Mutating an Antibody Fv Against a Pontibacter Protein

The target is a DUF4265 domain-containing protein from Pontibacter: MKKIIFKFWNDILDEDYVERVWAEPIDEEKGHYKIDNIPYFVTSYSDGDVVRVENEFEELVVKELIKPSGNTTINIIFFECANKQGVLDKLTSFGCEYEGMENFITGYYSVNVPEAVDYKPIYKLLNELELAEQLSFREA

The starting antibody Fv, with each chain numbered sequentially, is: VH: QVQLVQSGAEVRKPGASVKVSCKASGDTLDGAVYSWVRQAPGQGLEWMGSILPVFGAAAYAQKFQGRVTITADESTSTAYMELSSLRSEDTAIYYCARDWGFKFPFESWGKGTLVTVSS VL: DIQMTQSPSTLSASIGDRVTITCRASEGIRKYLAWYQQKPGKAPKLLIYKASSLQSGAPSRFSGSGSGTDFTLTISSLQPDDFATYYCQQDYRLPYTFGGGTKLEIK

This is the structural model for those sequences.
């Protein structure tokens, strides 16, 4: 298990950012690593993706996607009026996993939607809640 | 390698407050989390709280609710922990620790600051 | 809160022995478990992260295993430098919590 890093513009924080994730070595000679957690901020990458890294000043920096996992990453910000736990429980019932920022960013969650899980009812649920002003969400 | 340099030992009377500093030197770390962990004499390690300076948001263990304040000054790469309403059982070594973000282990530790609370 | 139960609290062993220390979480923490070594008068030092990954600079005689709730730290052949107190810690959820520690003493 290794730490790999993403360098990107963080639209949520409105600044350049460095995000670190856990990754499993797949082929160290080629610099191939499989992401082993749900990214919080970086877009276009998901848990289980195989990426290529390069060593930059003793850091493993992600350069490109090699093999997509087929998983989808959703970022959610719950507003105070929301039934947060009820929504998270519903997402788990669909087969999703999630990780929260807890007290650091109250109401912020990153959700992994596995490839095998039907995305349509999840999108419908989140879109209805967004229209009702209970949360904001994006596909990462 | 980052070094975490903590302020020196403190002696306080019960009811007073203490503020301990932790300055990071060496590499800069975007998105770092600074944590405070204490250890009473002959006892184990106890997490007090953490701050994610990019958000200015801190999280605290319930045990220290209302008595601890953790802050950071990014311009000086320094984190602070202030503990108020001190009691004799607050006598401990106070460590600052740093990690690479949320849900990463404490890779870097300060040397600790002894705080002694005695009448 | 996730309680971390560590055993034994004290362990006496001889140089060359194989040593095993256990840590149990009160609920599933997947692999978000770290092991620290602490010597008297010193700060803790990270040995193992993500349950089984060896920290850079840590001796290869240290290994970690486990997932979910049950975790072990193993020292394959005990050296003089290994006499210390060892702590497990979960980094899965706030509040972060430590095990009670295992003091490894020379027999």
């Amino acid at each position: 298990m290794k730490k790999i890093i993403f360098k990107f513009w963080n639209d949520i924080l409105d600044e350049d950012y460095v995000e670190r994730v856990w990754a499993e070595p797949i082929d160290e000679e080629k610099g191939h690593y499989k992401i082993d957690n749900i990214p919080y901020f970086v877009t276009s990458y998901s848990d289980g993706d195989v990426v290529r890294v390069e060593n930059e000043f003793e850091e493993l920096v992600v350069k490109e996607l090699i093999k997509p996992s087929g998983n989808t990453t959703i970022n959610i910000i719950f507003f105070e009026c929301a039934n947060k736990q009820g929504v998270l429980d519903k997402l788990t019932s669909f087969g999703c996993e999630y990780e929260g920022m807890e007290n650091f960013i109250t109401g912020y969650y990153s959700v992994n939607v596995p490839e095998a899980v039907d995305y349509k009812p999840i999108y419908k649920l989140l879109n209805e809640l967004e229209l009702a002003e209970q949360l904001s969400f994006r596909e990462a | 390698q980052v070094q975490l340099v903590q302020s020196g030992a403190e002696v306080r009377k019960p009811g007073a407050s203490v503020k301990v500093s932790c300055k990071a030197s060496g590499d800069t770390l975007d998105g770092a989390v600074y944590s405070w962990v204490r250890q009473a004499p002959g006892q184990g390690l106890e997490w007090m709280g953490s701050i994610l300076p990019v958000f200015g948001a801190a999280a605290y263990a319930q045990k220290f609710q209302g008595r601890v304040t953790i802050t950071a000054d990014e311009s000086t790469s320094t984190a602070y922990m202030e503990l108020s309403s001190l009691r004799s059982e607050d006598t401990a070594i106070y460590y600052c620790a740093r990690d690479w973000g949320f849900k990463f282990p404490f890779e870097s530790w300060g040397k600790g600051t002894l705080v002694t609370v005695s009448s | 809160d996730i309680q971390m139960t560590q055993s034994p609290s004290t362990l006496s062993a001889s140089i060359g022995d194989r040593v095993t220390i256990t840590c149990r979480a009160s609920e599933g923490i997947r692999k978000y478990l770290a092991w620290y070594q602490q010597k008297p008068g010193k700060a803790p030092k990270l040995l193992i992260y993500k349950a089984s990954s060896l920290q850079s600079g840590a001796p290869s005689r240290f290994s970690g295993s486990g997932s979910g709730t049950d975790f072990t730290l193993t020292i394959s052949s005990l050296q003089p430098d290994d006499f210390a107190t060892y702590y497990c810690q979960q980094d899965y959820r706030l509040p972060y919590t430590f095990g009670g520690g295992t003091k490894l003493e020379i027999k």

Nothing here was tested in an assay; all structures and effects on binding are model predictions.

Q: Heavy-chain Phe102, in CDR-H3, packs against target Tyr40, Met101, Glu102 and Phe104. What does F102L do to predicted affinity?

A: It raises it, and this variant becomes the baseline. Leucine keeps only target Met101 and Glu102, but neighboring heavy-chain Lys103 gains a backbone hydrogen bond to target Trp22 and packs against target Glu99. A smaller side chain may let the loop settle better.

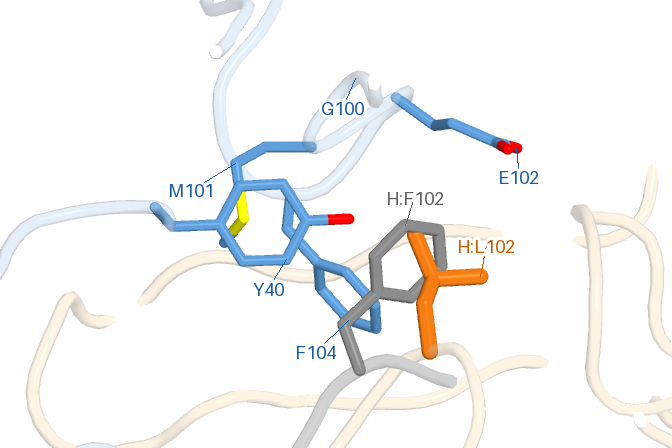
Heavy-chain F102L near target Tyr40, Met101, Glu102 and Phe104, with the old side chain gray, the new one orange and target residues blue. Dashes in these pictures mark polar contacts in a single prediction; the text goes by what most predictions agree on, which may be fewer bonds.

Q: Heavy-chain Leu102 rests on target Met101 and Glu102. True or false: L102I is predicted to cost some binding.

A: False; predicted binding is retained, and the baseline stands. Isoleucine reaches only target Glu102, so the Met101 contact seems dispensable.

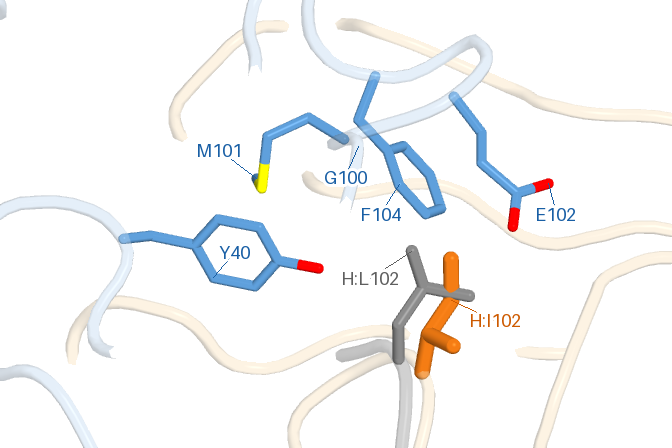
Heavy-chain L102I near target Met101 and Glu102.

Q: Heavy-chain Pro105 lies against target Trp22. Light-chain Leu94, in CDR-L3, packs on target Glu102 and Phe104, with a backbone hydrogen bond to Glu102. After heavy-chain P105K and light-chain L94N, is the Fv expected to bind more or less avidly?

A: Far less avidly, it seems. No reliable complex emerges, so the new contacts are unknown. Both mutations put polar groups against aromatic rings, and losing proline may loosen CDR-H3, but their effects cannot be separated.

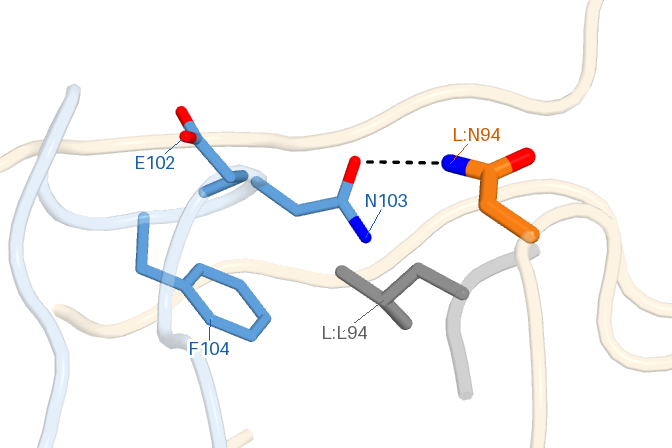
Light-chain L94N near target Glu102, Asn103 and Phe104.

Q: Heavy-chain Val33 grazes target Phe104, while heavy-chain Trp100 packs against target Lys3 and Arg20. How would V33I with W100D change modelled engagement?

A: It leaves it about unchanged, and neither is kept. Heavy-chain Ile33 and Leu102 now pack on target Phe104. Heavy-chain Asp100 forms a salt bridge with target Lys3 and still touches Arg20, so charge pairing may compensate for the lost ring.

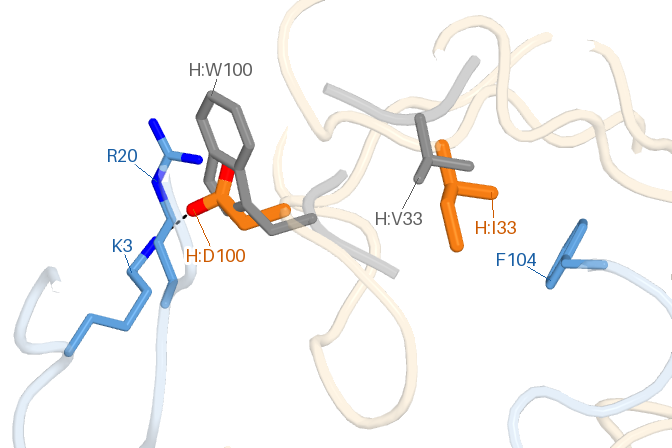
Heavy-chain W100D and V33I near target Lys3, Arg20 and Phe104.

Q: On the heavy chain, Ala57 touches target Phe104; Leu102 touches target Met101 and Glu102; Phe104 lies against target Lys3, Arg20, Val21 and Trp22; and Glu107 pairs with target Lys3. Does predicted binding get worse or better with A57M, L102N, F104Q and E107Y together?

A: Much worse, most likely, with no dependable binding geometry. Turning two hydrophobic CDR-H3 residues into amides while removing a salt bridge plausibly strips away too much, though no single mutation can be blamed.

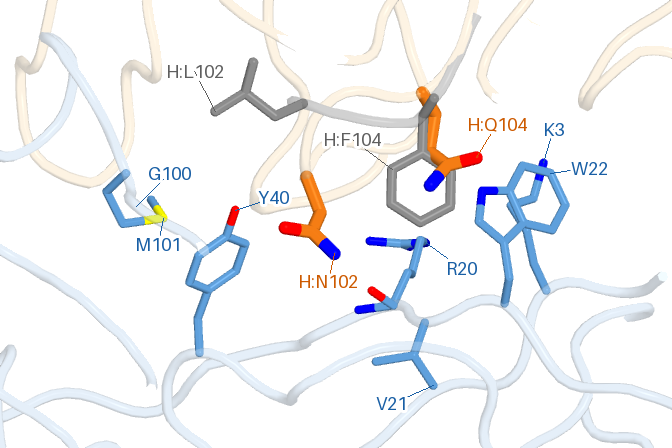
Heavy-chain L102N and F104Q laid onto the baseline pose, near target Arg20, Trp22, Tyr40 and Met101.

Q: Heavy-chain Ala59 touches target Asn103 and Phe104, heavy-chain Lys103 bonds with target Glu99 and Trp22, and heavy-chain Pro105 rests on that tryptophan. Light-chain Leu94 meets target Glu102 and Phe104. Would heavy-chain A59V, K103Y and P105Y plus light-chain L94R improve predicted binding?

A: Probably not; it looks far worse, and the model cannot place the Fv with confidence. Crowding, a lost salt bridge and a charge at a hydrophobic contact could each contribute.

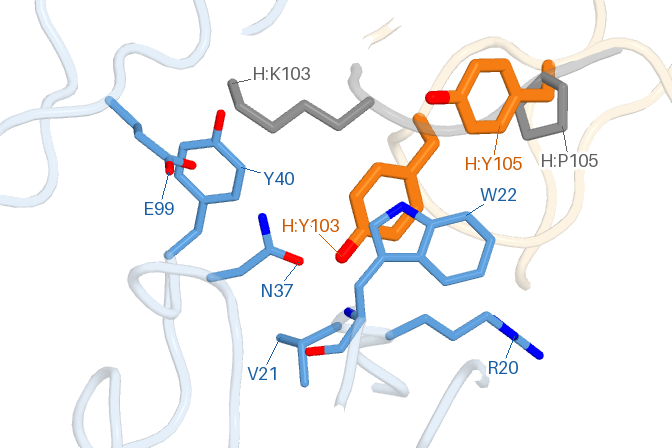
Heavy-chain K103Y and P105Y laid onto the baseline pose, near target Trp22, Asn37 and Glu99.

Q: Heavy-chain Ser50, in CDR-H2, sits against target Phe104. What does S50Y do to computed affinity?

A: It lowers it sharply. Tyrosine still touches target Phe104, and heavy-chain Phe55 now does too, but heavy-chain Ala59 loses that ring and heavy-chain Leu102 loses target Met101. The bulky side chain probably takes up room the target loop needs.

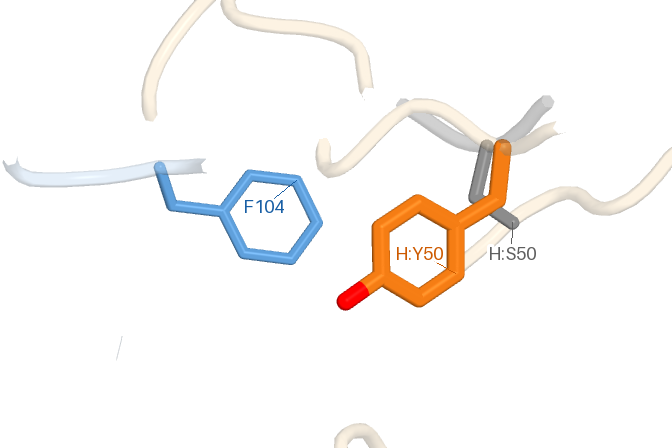
Heavy-chain S50Y beside target Phe104.

Q: Heavy-chain Leu29, in CDR-H1, only brushes target Arg20 and Glu59, and heavy-chain Ser50 contacts target Phe104. True or false: L29D with S50G is predicted to cost some binding.

A: False; predicted binding improves, and both enter the baseline. Heavy-chain Asp29 packs against target Arg20 and forms a salt bridge with it, despite the like charge of target Glu59 nearby. Heavy-chain Gly50 scarcely reaches target Phe104. The salt bridge is a plausible cause, but this variant does not isolate it.

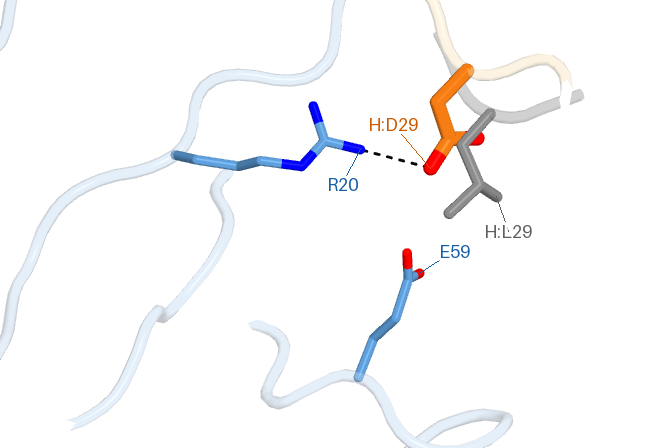
Heavy-chain L29D near target Arg20 and Glu59.

Q: Heavy-chain Ala32 makes no lasting target contact. After A32Y, is the Fv expected to bind more or less avidly?

A: Less avidly, it seems. Tyrosine merely skims target Arg20. Heavy-chain Asp30 loses its backbone hydrogen bond to that arginine, while heavy-chain Val54 and Trp100 lose target Tyr17 and Lys3, respectively. Heavy-chain Asp27 also nears the like-charged target Glu59. The ring probably displaces its neighbors.

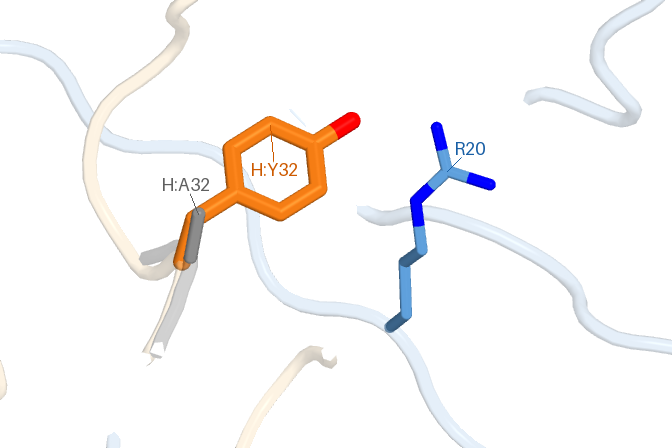
Heavy-chain A32Y near target Arg20.

Q: Light-chain Leu94 packs on target Glu102 and Phe104 and hydrogen-bonds to Glu102 through its backbone. How would L94G change modelled engagement?

A: It weakens it. Glycine holds no stable contact, and heavy-chain Leu102 loses target Met101. Light-chain Arg93 gains packing and a hydrogen bond with target Tyr98, apparently too little to compensate. Even the backbone bond disappears, suggesting that a side chain here helps hold the loop in position.

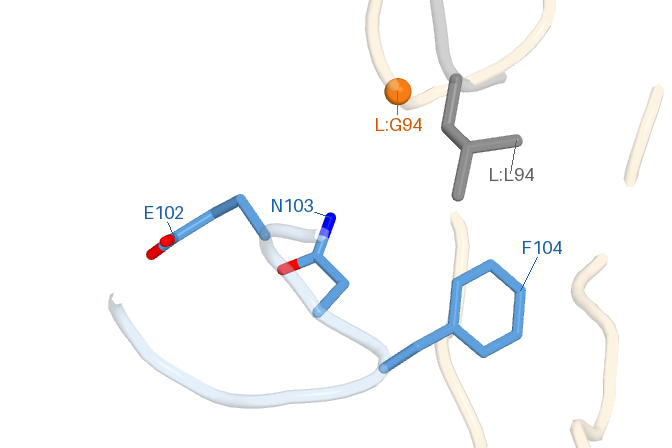
Light-chain L94G near target Glu102, Asn103 and Phe104.

Q: Heavy-chain Asp30 touches target Tyr17 and makes a backbone hydrogen bond to target Arg20, but lies near target Glu15. Heavy-chain Leu52 contacts target Phe104 and Ile105, and heavy-chain Phe55 contacts target Leu13, Phe41 and Ile105. Light-chain Leu94 holds target Glu102 and Phe104. Does predicted binding get worse or better with heavy-chain D30S, L52P and F55W plus light-chain L94V?

A: Better, most likely, and all four join the baseline. Heavy-chain Trp55 spans target Leu13, Tyr17, Met101, Phe104 and Ile105 and hydrogen-bonds to Tyr17. Heavy-chain Ser30 stays on target Tyr17, sheds the repulsion from Glu15 and trades the Arg20 bond for one to the Val18 backbone. Heavy-chain Pro52 keeps target Phe104, and light-chain Val94 preserves leucine's contacts.

Nearby, heavy-chain Ala57 gains a backbone-to-backbone hydrogen bond with target Phe104, heavy-chain Leu102 packs on that residue, and light-chain Arg93 reaches target Glu102. Broader hydrophobic coverage and relief of repulsion are both plausible reasons, but the credit belongs to the set.

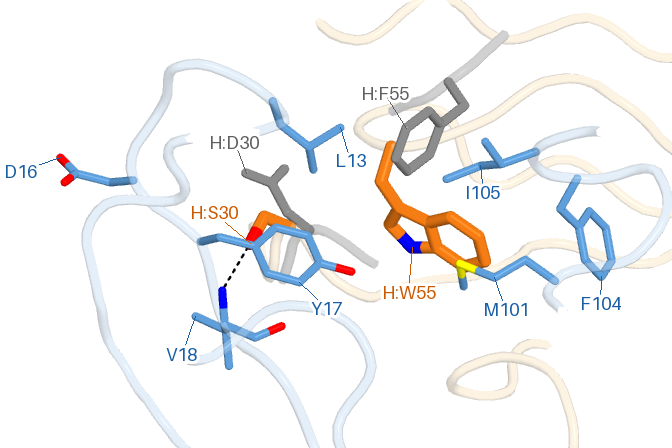
Heavy-chain F55W and D30S near target Leu13, Tyr17, Val18, Met101, Phe104 and Ile105.

Q: Heavy-chain Gly50 has only glancing contact with target Phe104. Would G50S improve predicted binding?

A: Probably not; it looks unchanged, so glycine stays. Serine packs on target Phe104 while heavy-chain Val33 loses it. Either small residue seems to fit, which suggests that L29D supplied the earlier gain, although the background has since changed.

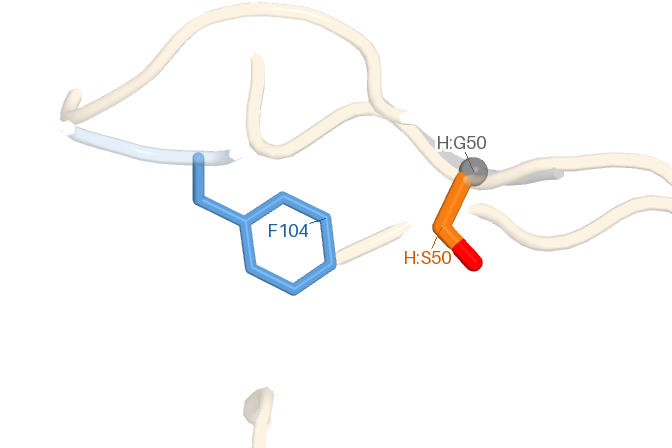
Heavy-chain G50S beside target Phe104.

Q: Light-chain Arg93 packs against target Glu102. What does R93H do to predicted affinity?

A: It leaves it about unchanged, and arginine stays. Histidine keeps the packing and adds a hydrogen bond to target Glu102, while light-chain Tyr32 gains one to target Asn37. Such bonds may earn little when they merely replace bonds to water.

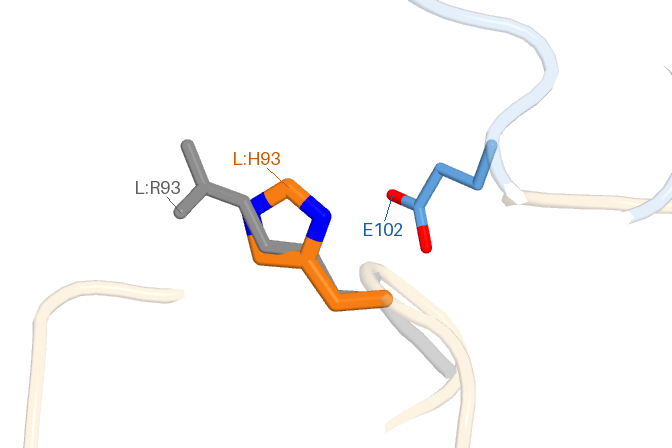
Light-chain R93H beside target Glu102.

Q: Heavy-chain Phe104 packs against target Lys3, Arg20, Val21 and Trp22. True or false: F104L is predicted to cost some binding.

A: True; much of the predicted binding is lost. Leucine no longer reaches target Val21. Heavy-chain Trp100 loses target Lys3, and heavy-chain Leu102 trades target Glu102 for Tyr40. The broad, flat ring probably fills this site and braces CDR-H3 in a way leucine cannot.

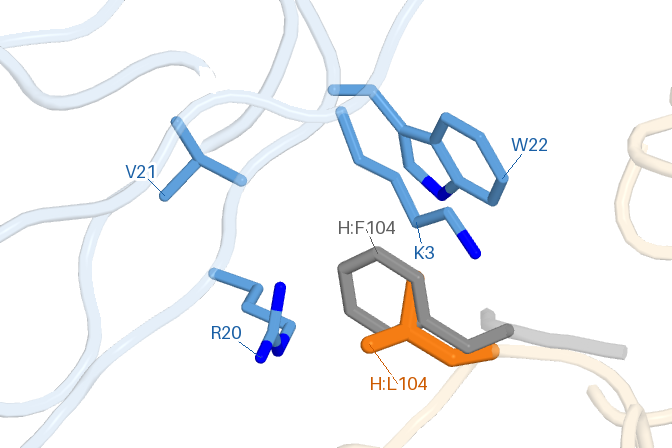
Heavy-chain F104L near target Lys3, Arg20, Val21 and Trp22.

Q: Heavy-chain Gly31 lightly touches target Tyr17 and Val18. After G31T, is the Fv expected to bind more or less avidly?

A: Apparently neither, so glycine remains. Threonine packs on both residues and hydrogen-bonds to target Arg20. However, heavy-chain Ser30 loses target Tyr17 and Val18, and heavy-chain Trp55 loses target Leu13. The gains and losses seem to cancel.

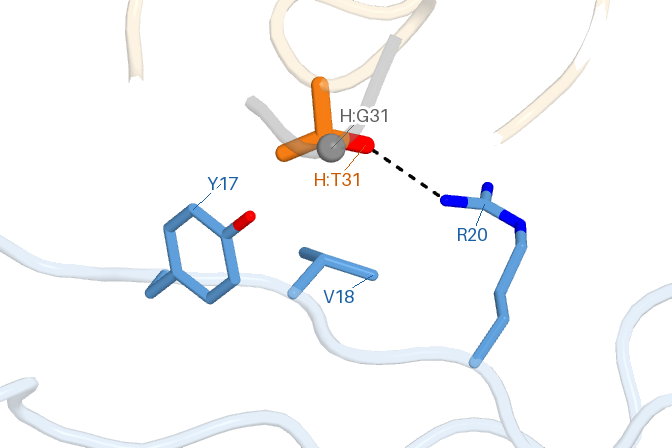
Heavy-chain G31T near target Tyr17, Val18 and Arg20.

Q: Heavy-chain Ala32 has no persistent contact, and heavy-chain Val33 now packs on target Phe104. How would A32Y with V33I change modelled engagement?

A: It weakens it. Heavy-chain Ile33 keeps target Phe104, and Tyr32 again only skims target Arg20. Light-chain Lys50 and Arg93 lose target Met1 and Glu102, respectively. Tyrosine is the likelier cause, since A32Y alone was also unfavorable.

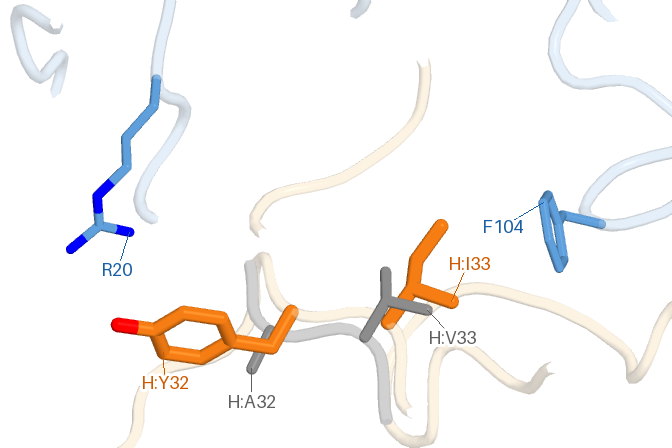
Heavy-chain V33I and A32Y near target Arg20 and Phe104.

Q: Light-chain Arg30, in CDR-L1, forms a salt bridge with target Glu99. Does predicted binding get worse or better with R30E?

A: Most likely neither, and the baseline stands. Glutamate makes no lasting target contact. The lost bridge may matter little because heavy-chain Lys103 also pairs with target Glu99.

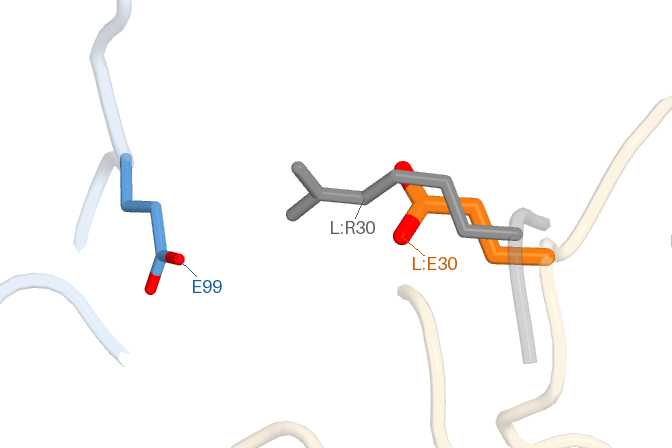
Light-chain R30E near target Glu99.

The best design carries heavy-chain L29D, D30S, S50G, L52P, F55W and F102L with light-chain L94V. It is predicted to bind far better than the starting Fv, through a confidently modelled interface.

Its sequence is: VH: QVQLVQSGAEVRKPGASVKVSCKASGDTDSGAVYSWVRQAPGQGLEWMGGIPPVWGAAAYAQKFQGRVTITADESTSTAYMELSSLRSEDTAIYYCARDWGLKFPFESWGKGTLVTVSS VL: DIQMTQSPSTLSASIGDRVTITCRASEGIRKYLAWYQQKPGKAPKLLIYKASSLQSGAPSRFSGSGSGTDFTLTISSLQPDDFATYYCQQDYRVPYTFGGGTKLEIK

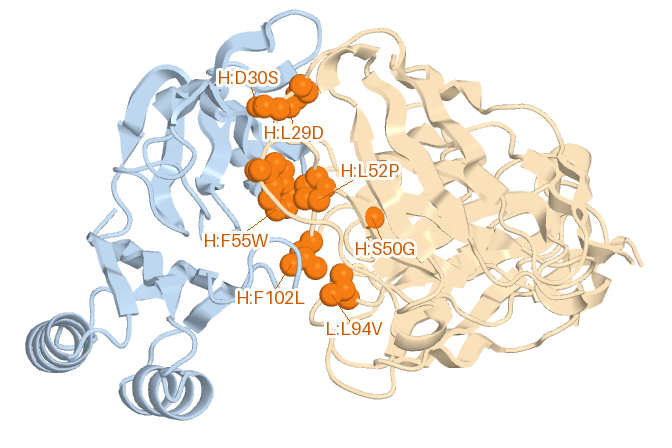
The final complex, with the target pale blue, the binder pale orange and side chains that differ from the start as orange spheres.

The predictions favor a binder that grips two patches. At target Lys3, Arg20, Val21 and Trp22, they favor phenylalanine over leucine at heavy-chain 104. The best design supports it with heavy-chain Pro105, Lys103 and Glu107, which were changed only in unfavorable combinations, so their individual worth is uncertain.

Around target Met101 to Ile105, the predictions favor close hydrophobic packing with room for target Phe104: glycine or serine at heavy-chain 50, leucine or isoleucine at heavy-chain 102, and leucine or valine at light-chain 94. Heavy-chain Trp55 extends this patch to target Leu13 and Tyr17, though it was favored only as part of a set. The same caution applies to an acid at heavy-chain 29 facing target Arg20 and a neutral residue at heavy-chain 30 near target Glu15.

Heavy-chain 31 and light-chain 30 and 93 appear tolerant, and extra hydrogen bonds alone bring no predicted gain. The predictions argue against tyrosine at heavy-chain 32 or 50, glycine at light-chain 94, and replacing several hydrophobic contacts with polar side chains at once.